# An antibody Fv against a Prochlorococcus Nif11 domain-containing protein

The target was a Nif11 domain-containing protein from Prochlorococcus, possibly a single domain of it.

Target sequence: MLHQADFLREVENSLSYKPYKESLLATCDENGVLTIEDANKMLADHGHDFEEVLEDPYDSDPIKLRERNAHELLAWLGY

Starting Fv, numbered sequentially along each chain: VH: QVQLVESGAEVKKPGSSVKVSCKASGGSFSRLYFSWVRQAPGRGLEWMGRFDFKSGTTNYAQNFPGRVTITADKSTSTVYMELRSLTSDDTAVYYCARSRGFFLLVVWGQGTMVTVSS VL: AIRMTQSPSTLSASVGDRVTITCRASQTTDYDVAWYQQKPGKAPKLLIYDTDYLQSGVPSRFSGSGSGTEFTLTISSLQPDDFATYYCQQADLDGGLTFGQGTRLEIK

A model of the two together, with the target as the first chain:
């Protein structure tokens, strides 16, 4: 997964810009919710899945994570 | 429910060092950042540094050149902050805080008062 | 390093007032801003992240806005529980965190 690894490294090192974050927020609905398909792709692109997210929410709101809230999922991933 | 419990209050003499501990309860720490933030009485918040459990690396604020060491013990889920060469200007409450992501400080310890006096 | 300057430093207001606190960064970074509330003797509490997104459990009377170098926290109808000190926060260019100096919101 050289493409995915390069993407993740670029996102993690980009402290001056947040183009991925803004692009993702532009794809959610009026309530900030991602489709199941988009949320699964987002997590898979970072090497995660929803089972992992719901098992260990860290400090995110588990209800909003389950509902696929984009802000909460981005925060869970470290954005 | 994650909680951060800090060590007890300290009274120190100028020139000495202090080491504050922050024990986290619960969960995996493989993707967590922990910050130390201090607050002098009646003053604002001042970030001191961060420890990254994923990489084991630290970042330090420029305002404490060479005086701060942040370490961690994964086996006890404890993060430490040592501040050396204390002066009365270091009298403050020292908070540990757990980050959600790179910089959002969501869970805070109760604070450790460190008083530096002769 | 980026400096975050809040204004005003102290704000006196009455219950029911609409209040606005401003946070100005010394330069543009494209980072989002977070806002924290702190009451005496307590640790800070996260109110807003991503500039305008409410942390879970925060009342809807709080809102945030801004971009570039200027960010605001607004309380639409001040309640007794809202008298506290408020801090803005942003990531610094060197990977550190920078807080504003704080705004103390007092009862008039």
């Amino acid at each position: 997964m050289l493409h995915q690894a390069d993407f993740l490294r670029e996102v993690e090192n980009s402290l001056s810009y947040k183009p991925y974050k803004e692009s993702l927020l532009a794809t959610c609905d009026e309530n900030g919710v991602l489709t199941i398909e988009d949320a699964n792709k987002m997590l898979a692109d970072h090497g995660h899945d929803f089972e992992e997210v719901l098992e260990d929410p860290y400090d995110s709101d588990p209800i909003k994570l389950r509902e696929r809230n984009a802000h909460e999922l981005l925060a869970w991933l470290g954005y | 429910q994650v909680q951060l419990v800090e060590s007890g209050a300290e009274v120190k003499k100028p020139g000495s060092s202090v080491k504050v501990s922050c024990k986290a309860s619960g969960g995996s720490f493989s993707r967590l950042y922990f910050s130390w933030v201090r607050q002098a009485p009646g003053r604002g918040l001042e970030w001191m540094g961060r420890f990254d459990f994923k990489s084991g690396t630290t970042n330090y604020a420029q305002n404490f050149p060479g005086r701060v060491t942040i370490t961690a013990d994964k086996s006890t889920s404890t993060v430490y902050m040592e501040l050396r060469s204390l002066t009365s200007d270091d009298t403050a409450v020292y908070y540990c805080a757990r980050s959600r992501g790179f910089f959002l400080l969501v869970v805070w310890g109760q604070g450790t008062m460190v008083t530096v006096s002769s | 390093a980026i400096r975050m300057t809040q204004s005003p430093s102290t704000l006196s207001a009455s219950v029911g007032d609409r209040v606005t606190i401003t946070c100005r960064a010394s330069q543009t970074t494209d980072y989002d801003v977070a806002w924290y509330q702190q009451k005496p003797g307590k640790a800070p509490k996260l109110l807003i992240y991503d500039t305008d997104y409410l942390q879970s459990g925060v009342p809807s009377r709080f809102s945030g806005s801004g971009s570039g170098t200027e960010f605001t926290l607004t309380i639409s109808s001040l309640q007794p529980d809202d008298f506290a000190t408020y801090y803005c926060q942003q990531a610094d260019l060197d990977g550190g965190l920078t807080f504003g100096q704080g705004t103390r919101l007092e009862i008039k």

Every structure and binding outcome described here was computed rather than measured.

## Heavy CDR3 and the light-chain aromatics

The first trial combined heavy R100→K with light D32→F, and computed binding went up sharply. The lysine kept the arginine's salt bridge to target E72 but gave up a hydrogen bond to the backbone of target D59. Light residue 32, in CDR1, traded salt bridges with target K18 and K21 for packing against K21 and L25, plausibly because a ring suits both leucine and the aliphatic stem of lysine. The pose shifted, and heavy G101 gained a main-chain hydrogen bond to target A75. Both mutations were carried forward.

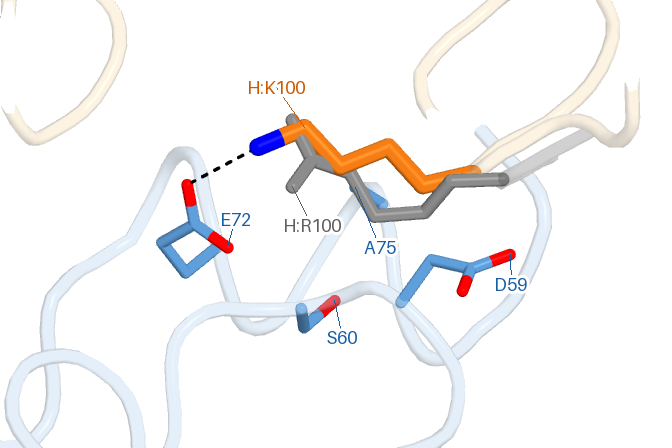
Heavy R100→K, with the old side chain gray, the new one orange, and target D59, S60, E72 and A75 blue. In every panel, a dashed line is a polar contact in that particular model; the discussion ignores those that don't recur across predictions.

Heavy D52→I with light Y49→T gave a much poorer predicted binder than the best design so far. Light Y49, a framework residue, had rested on target H71 and hydrogen-bonded to E72, whereas the shorter threonine made no lasting contact. Heavy residue 52 only grazed the target in either form. The Fv moved, and heavy G101 and F102 lost their main-chain bonds to target A75 and G78.

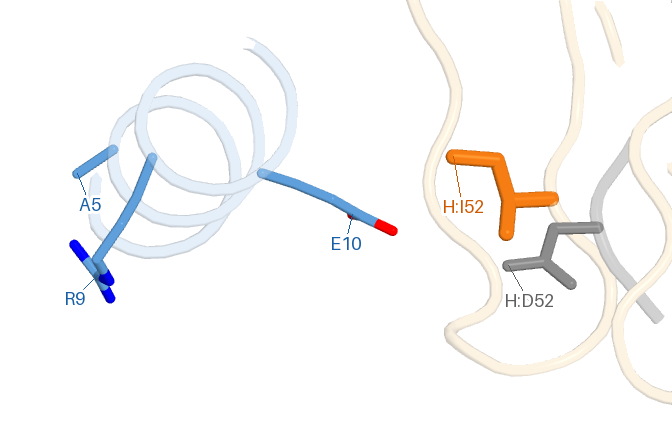
Heavy D52→I with target A5, R9 and E10.

Heavy Y33→Q, light Y31→L and light Y49→P together had a strongly negative predicted effect. No reliable pose emerged, leaving only the old contacts to go on. Heavy Y33 had made no stable contact, but light Y31 had lain against target Y17, and light Y49 against target H71. Removing those two rings may have cost too much packing, and proline may also have strained the framework.

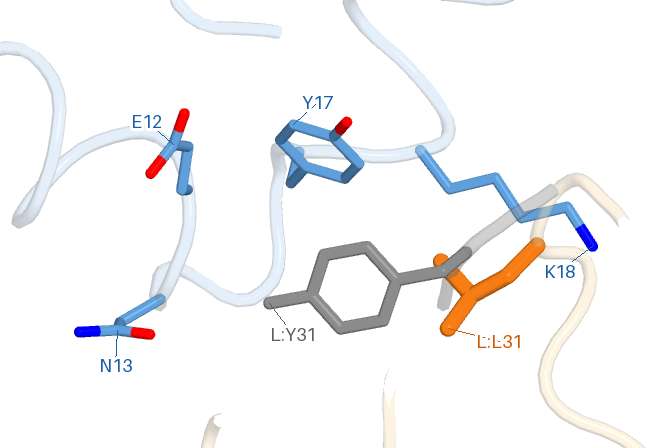
Light Y31→L, overlaid on the earlier pose, with target E12, N13, Y17 and K18.

With heavy K100→Y and light Y53→T, computed binding fell steeply, and again the Fv could not be placed with confidence. Tyrosine lacks the charge that had paired heavy K100 with target E72. Threonine was probably too short to replace light Y53, which had hydrogen-bonded to target K64 and N69 while leaning on H71.

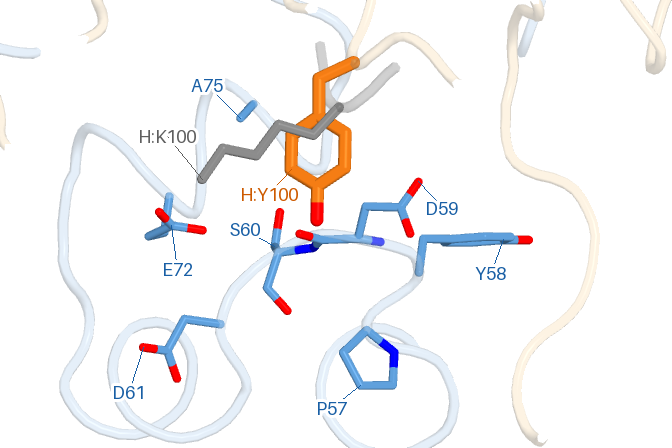
Heavy K100→Y, overlaid on the earlier pose, with target residues including D59, S60, E72 and A75.

## The CDR1 and CDR3 loops of both chains

The next trial, heavy L32→D with light F32→Y, was inferior by the score. Heavy L32 had packed against target Y58, which the aspartate hardly reached, and a carboxylate is a poor partner for an aromatic face. The light-chain tyrosine stayed on target K21 but let go of L25. Either loss of nonpolar contact could have mattered.

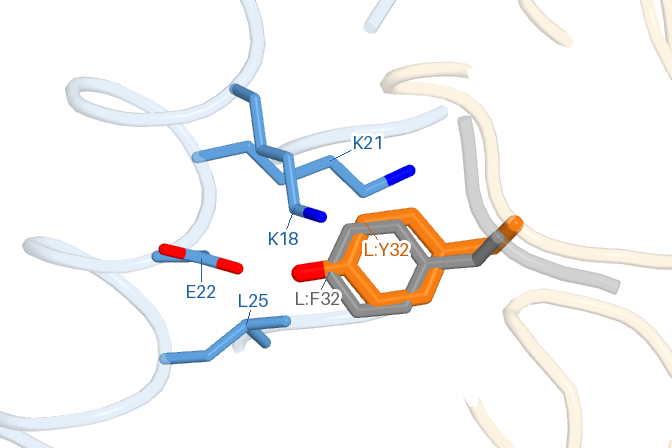
Light F32→Y with target K18, K21, E22 and L25.

Pairing light F32→Y with the reversion heavy K100→R was predicted to diminish binding. This time the tyrosine retained both target K21 and L25, so losing L25 could not explain both tyrosine results. The arginine recovered its bond to the backbone of target D59, but the salt bridge to E72 disappeared, as did the bond between heavy G101 and target A75. Lysine may have seated the loop better, although it was never tested alone.

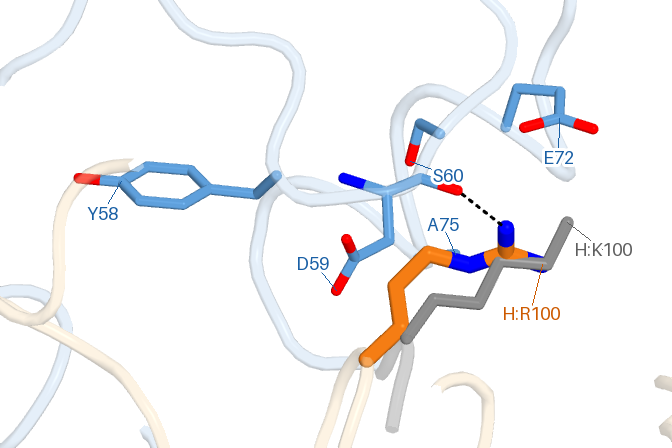
Heavy K100→R with target Y58, D59, S60, E72 and A75.

Heavy Y33→R with heavy S99→L made a poorer predicted binder. Residue 33 still had no persistent contact, and residue 99 still only brushed target D59, so the effect was probably indirect. The pose changed, breaking the hydrogen bonds from heavy S28 to target D56 and from the heavy F102 backbone to target G78.

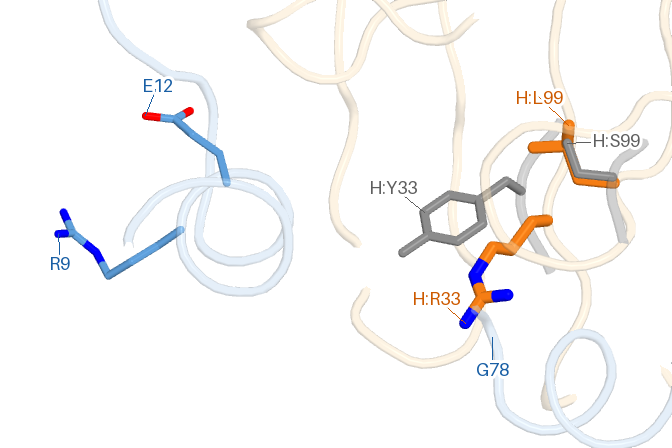
Heavy Y33→R and S99→L with target R9, E12 and G78.

## Around target K18 and K21

Light T29→I, L93→D and D94→G were together predicted to boost binding. Light L93 had been unengaged, whereas the aspartate formed a salt bridge with target K18, the lysine that had lost an acidic partner in the first trial. Light I29 made no regular contact, and light G94 only skimmed target L15. As the pose adjusted, heavy F102 settled on target Y17, light Y31 on target L25 and light F32 on target E22. The new charge pair was an attractive explanation, though not an isolated one. All three mutations were kept.

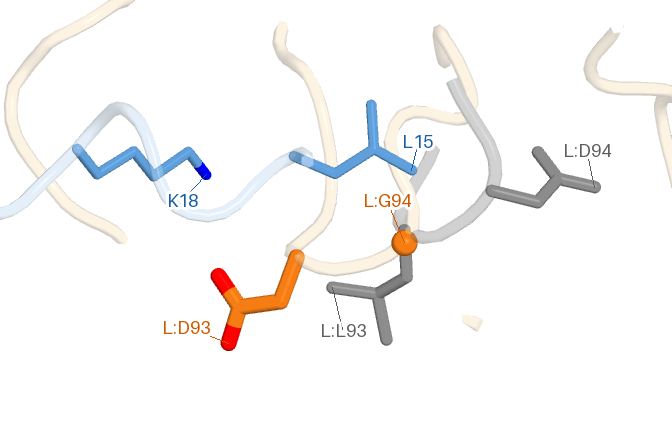
Light L93→D and D94→G with target L15 and K18.

On that background, heavy K54→S with light F32→D sent computed binding down. Heavy residue 54 made no consistent contact either way. The aspartate formed a salt bridge with target K21 and a hydrogen bond with Y17, but the ring's packing across K18, K21 and E22 was gone, along with the bridge from light D93 to target K18. As in the first trial, this helix seemed to prefer phenylalanine here to a charge.

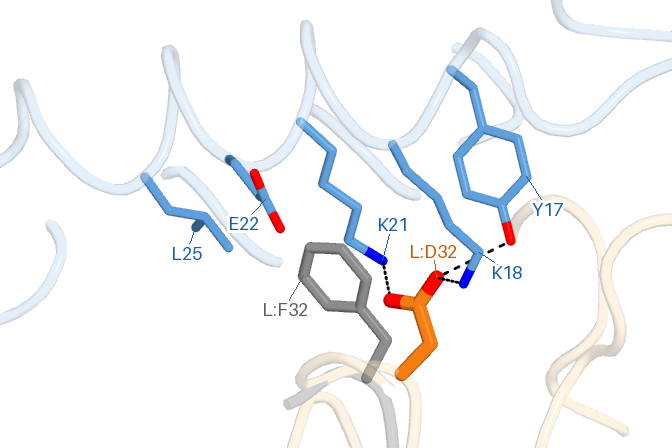
Light F32→D with target Y17, K18, K21, E22 and L25.

## The target helix from H71 to W76

Heavy R31→G with light Y49→A was far inferior by the score. Heavy R31 had lain against target Y58 and W76 and hydrogen-bonded to the W76 backbone, using both the length and the polar tip of arginine. Glycine offered none of this, and alanine likewise abandoned target H71 and E72. A new contact between heavy F102 and target Y79 evidently did not compensate.

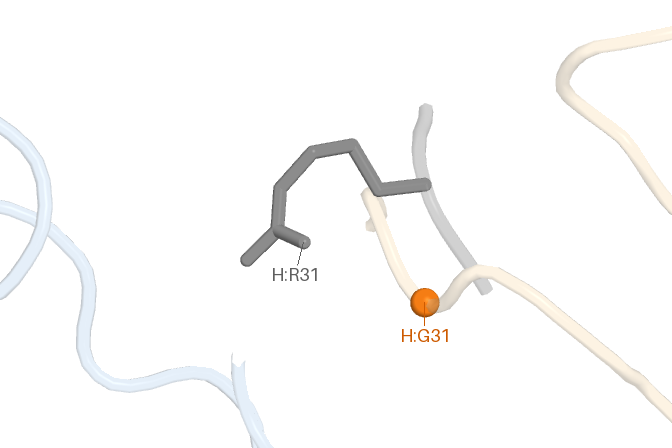
Heavy R31→G, with the old binder overlaid on the new pose and no target residue near enough to draw.

For light Q55→E with light L97→I, the predicted effect was positive, and both entered the best design so far. Their own contacts did not explain it: light I97 stayed out of the interface, and light E55 sat near target E72, where like charges should repel. Elsewhere, light D92 gained a backbone hydrogen bond to target Y17, while heavy F102 exchanged its main-chain bond to target G78 for packing on Y79.

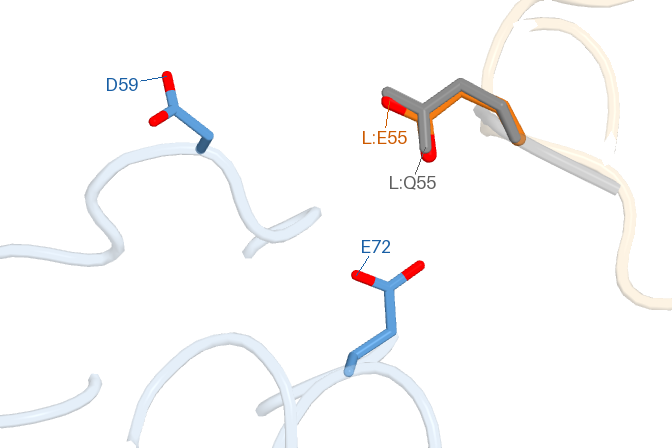
Light Q55→E with target D59 and E72.

Heavy R31→W with light F32→H was predicted to diminish binding greatly. Tryptophan held on to target Y58 but lost both the packing and the hydrogen bond at W76. Histidine, smaller and more polar than phenylalanine, touched target Y17, K18 and K21 but no longer E22 or L25. The pose also shifted, bringing light D30 near the like-charged target E22 and parting light Y53 from target E72.

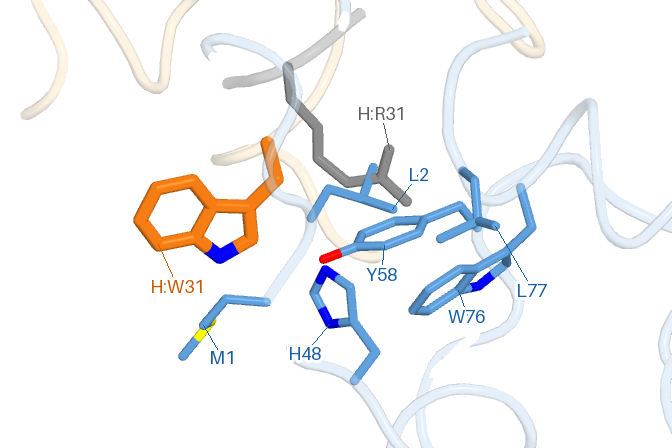
Heavy R31→W with target residues including Y58, W76 and L77.

## Heavy CDR3 and its neighbors

Computed binding dropped markedly with heavy S28→T and heavy F102→P. The local changes looked modest: threonine stayed against target Y58 while moving its hydrogen bond to D56, and proline still met target Y17 and Y79. However, heavy G101 lost its bond to target A75, light Y49 its bond to target E72, and light F32 its contact with target L25. Proline's restricted backbone may have reshaped the loop and disturbed its surroundings.

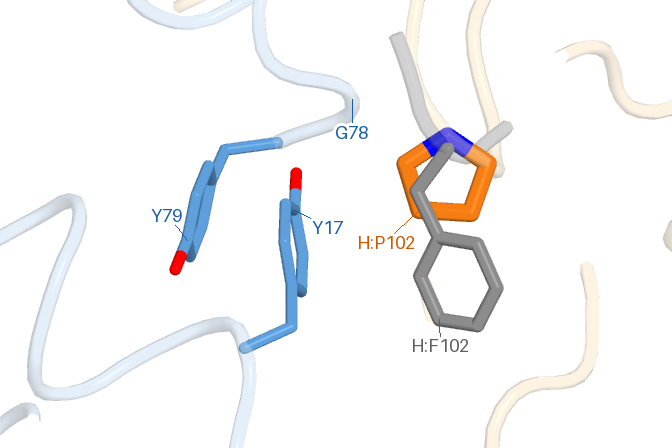
Heavy F102→P with target Y17, G78 and Y79.

Heavy S28→R, S99→E and K100→G produced a far poorer predicted binder, with no dependable pose. Glycine removed the lysine that had bridged to target E72, and glutamate put a negative charge where serine had been close to target D59. Both changes probably suited this acidic patch badly, and arginine may have been too bulky where heavy S28 had met target Y58.

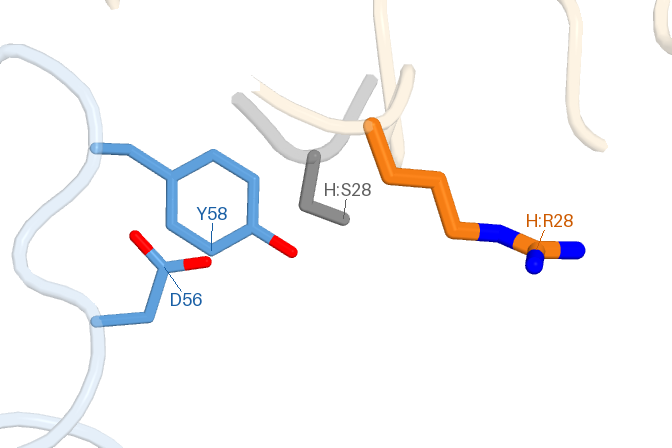
Heavy S28→R, overlaid on the earlier pose, with target D56 and Y58.

Heavy F102→D with light Y53→T had a large negative predicted effect, and the placement was again uncertain. Aspartate was unlikely to replace a phenyl ring against target Y17 and Y79. Threonine presumably could not span target N69, H71 and E72 as light Y53 had.

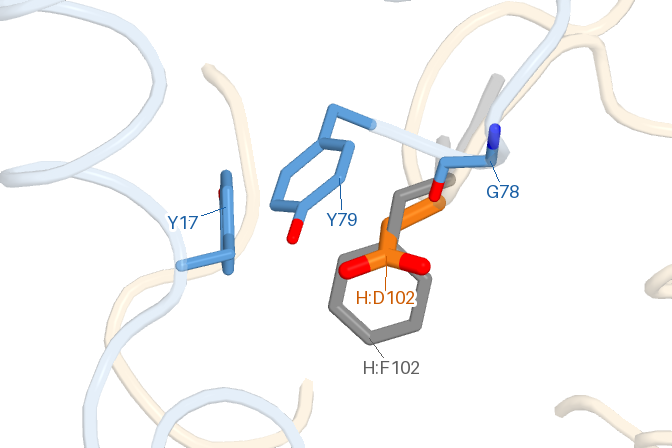
Heavy F102→D, overlaid on the earlier pose, with target Y17, G78 and Y79.

## The whole interface

The best design overall carried heavy R100→K and light T29→I, D32→F, Q55→E, L93→D, D94→G and L97→I. It was far superior to the start by the score, and its interface was predicted with confidence.

Final Fv: VH: QVQLVESGAEVKKPGSSVKVSCKASGGSFSRLYFSWVRQAPGRGLEWMGRFDFKSGTTNYAQNFPGRVTITADKSTSTVYMELRSLTSDDTAVYYCARSKGFFLLVVWGQGTMVTVSS VL: AIRMTQSPSTLSASVGDRVTITCRASQTIDYFVAWYQQKPGKAPKLLIYDTDYLESGVPSRFSGSGSGTEFTLTISSLQPDDFATYYCQQADDGGGITFGQGTRLEIK

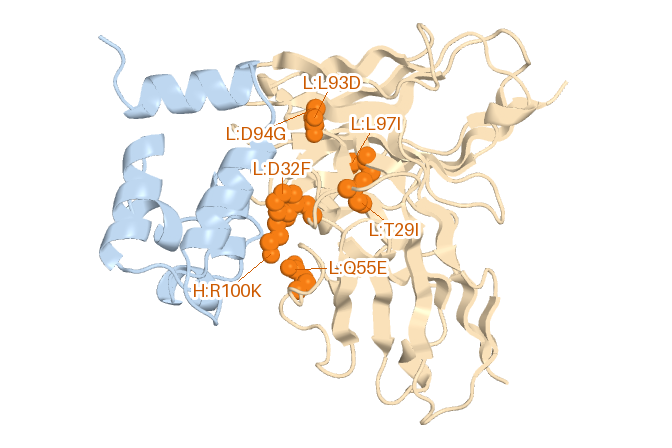
The final complex, with the target pale blue, the binder pale orange and the mutated side chains as orange spheres.

The predictions favored complementary charges in two areas: basic heavy R98 and K100 against target D59 and E72, and acidic light D30, D93 and D50 against target K18 and K21. Around these they favored aromatic side chains, with light F32 along the target helix from K18 to L25, light Y49 and Y53 at target H71 and E72, and heavy F102 against target Y17 and Y79. In heavy CDR1, small polar S28, long R31 and nonpolar L32 gathered on target Y58, with the arginine also reaching W76.

They disfavored designs that shortened the light tyrosines at 49 and 53, replaced heavy R31, put a more polar residue at light 32, or removed the charge at heavy 100. The same went for acid or proline in heavy CDR3 around G101, whose backbone bonded to target A75. Because mutations always came in groups, these preferences remained inferences about individual positions.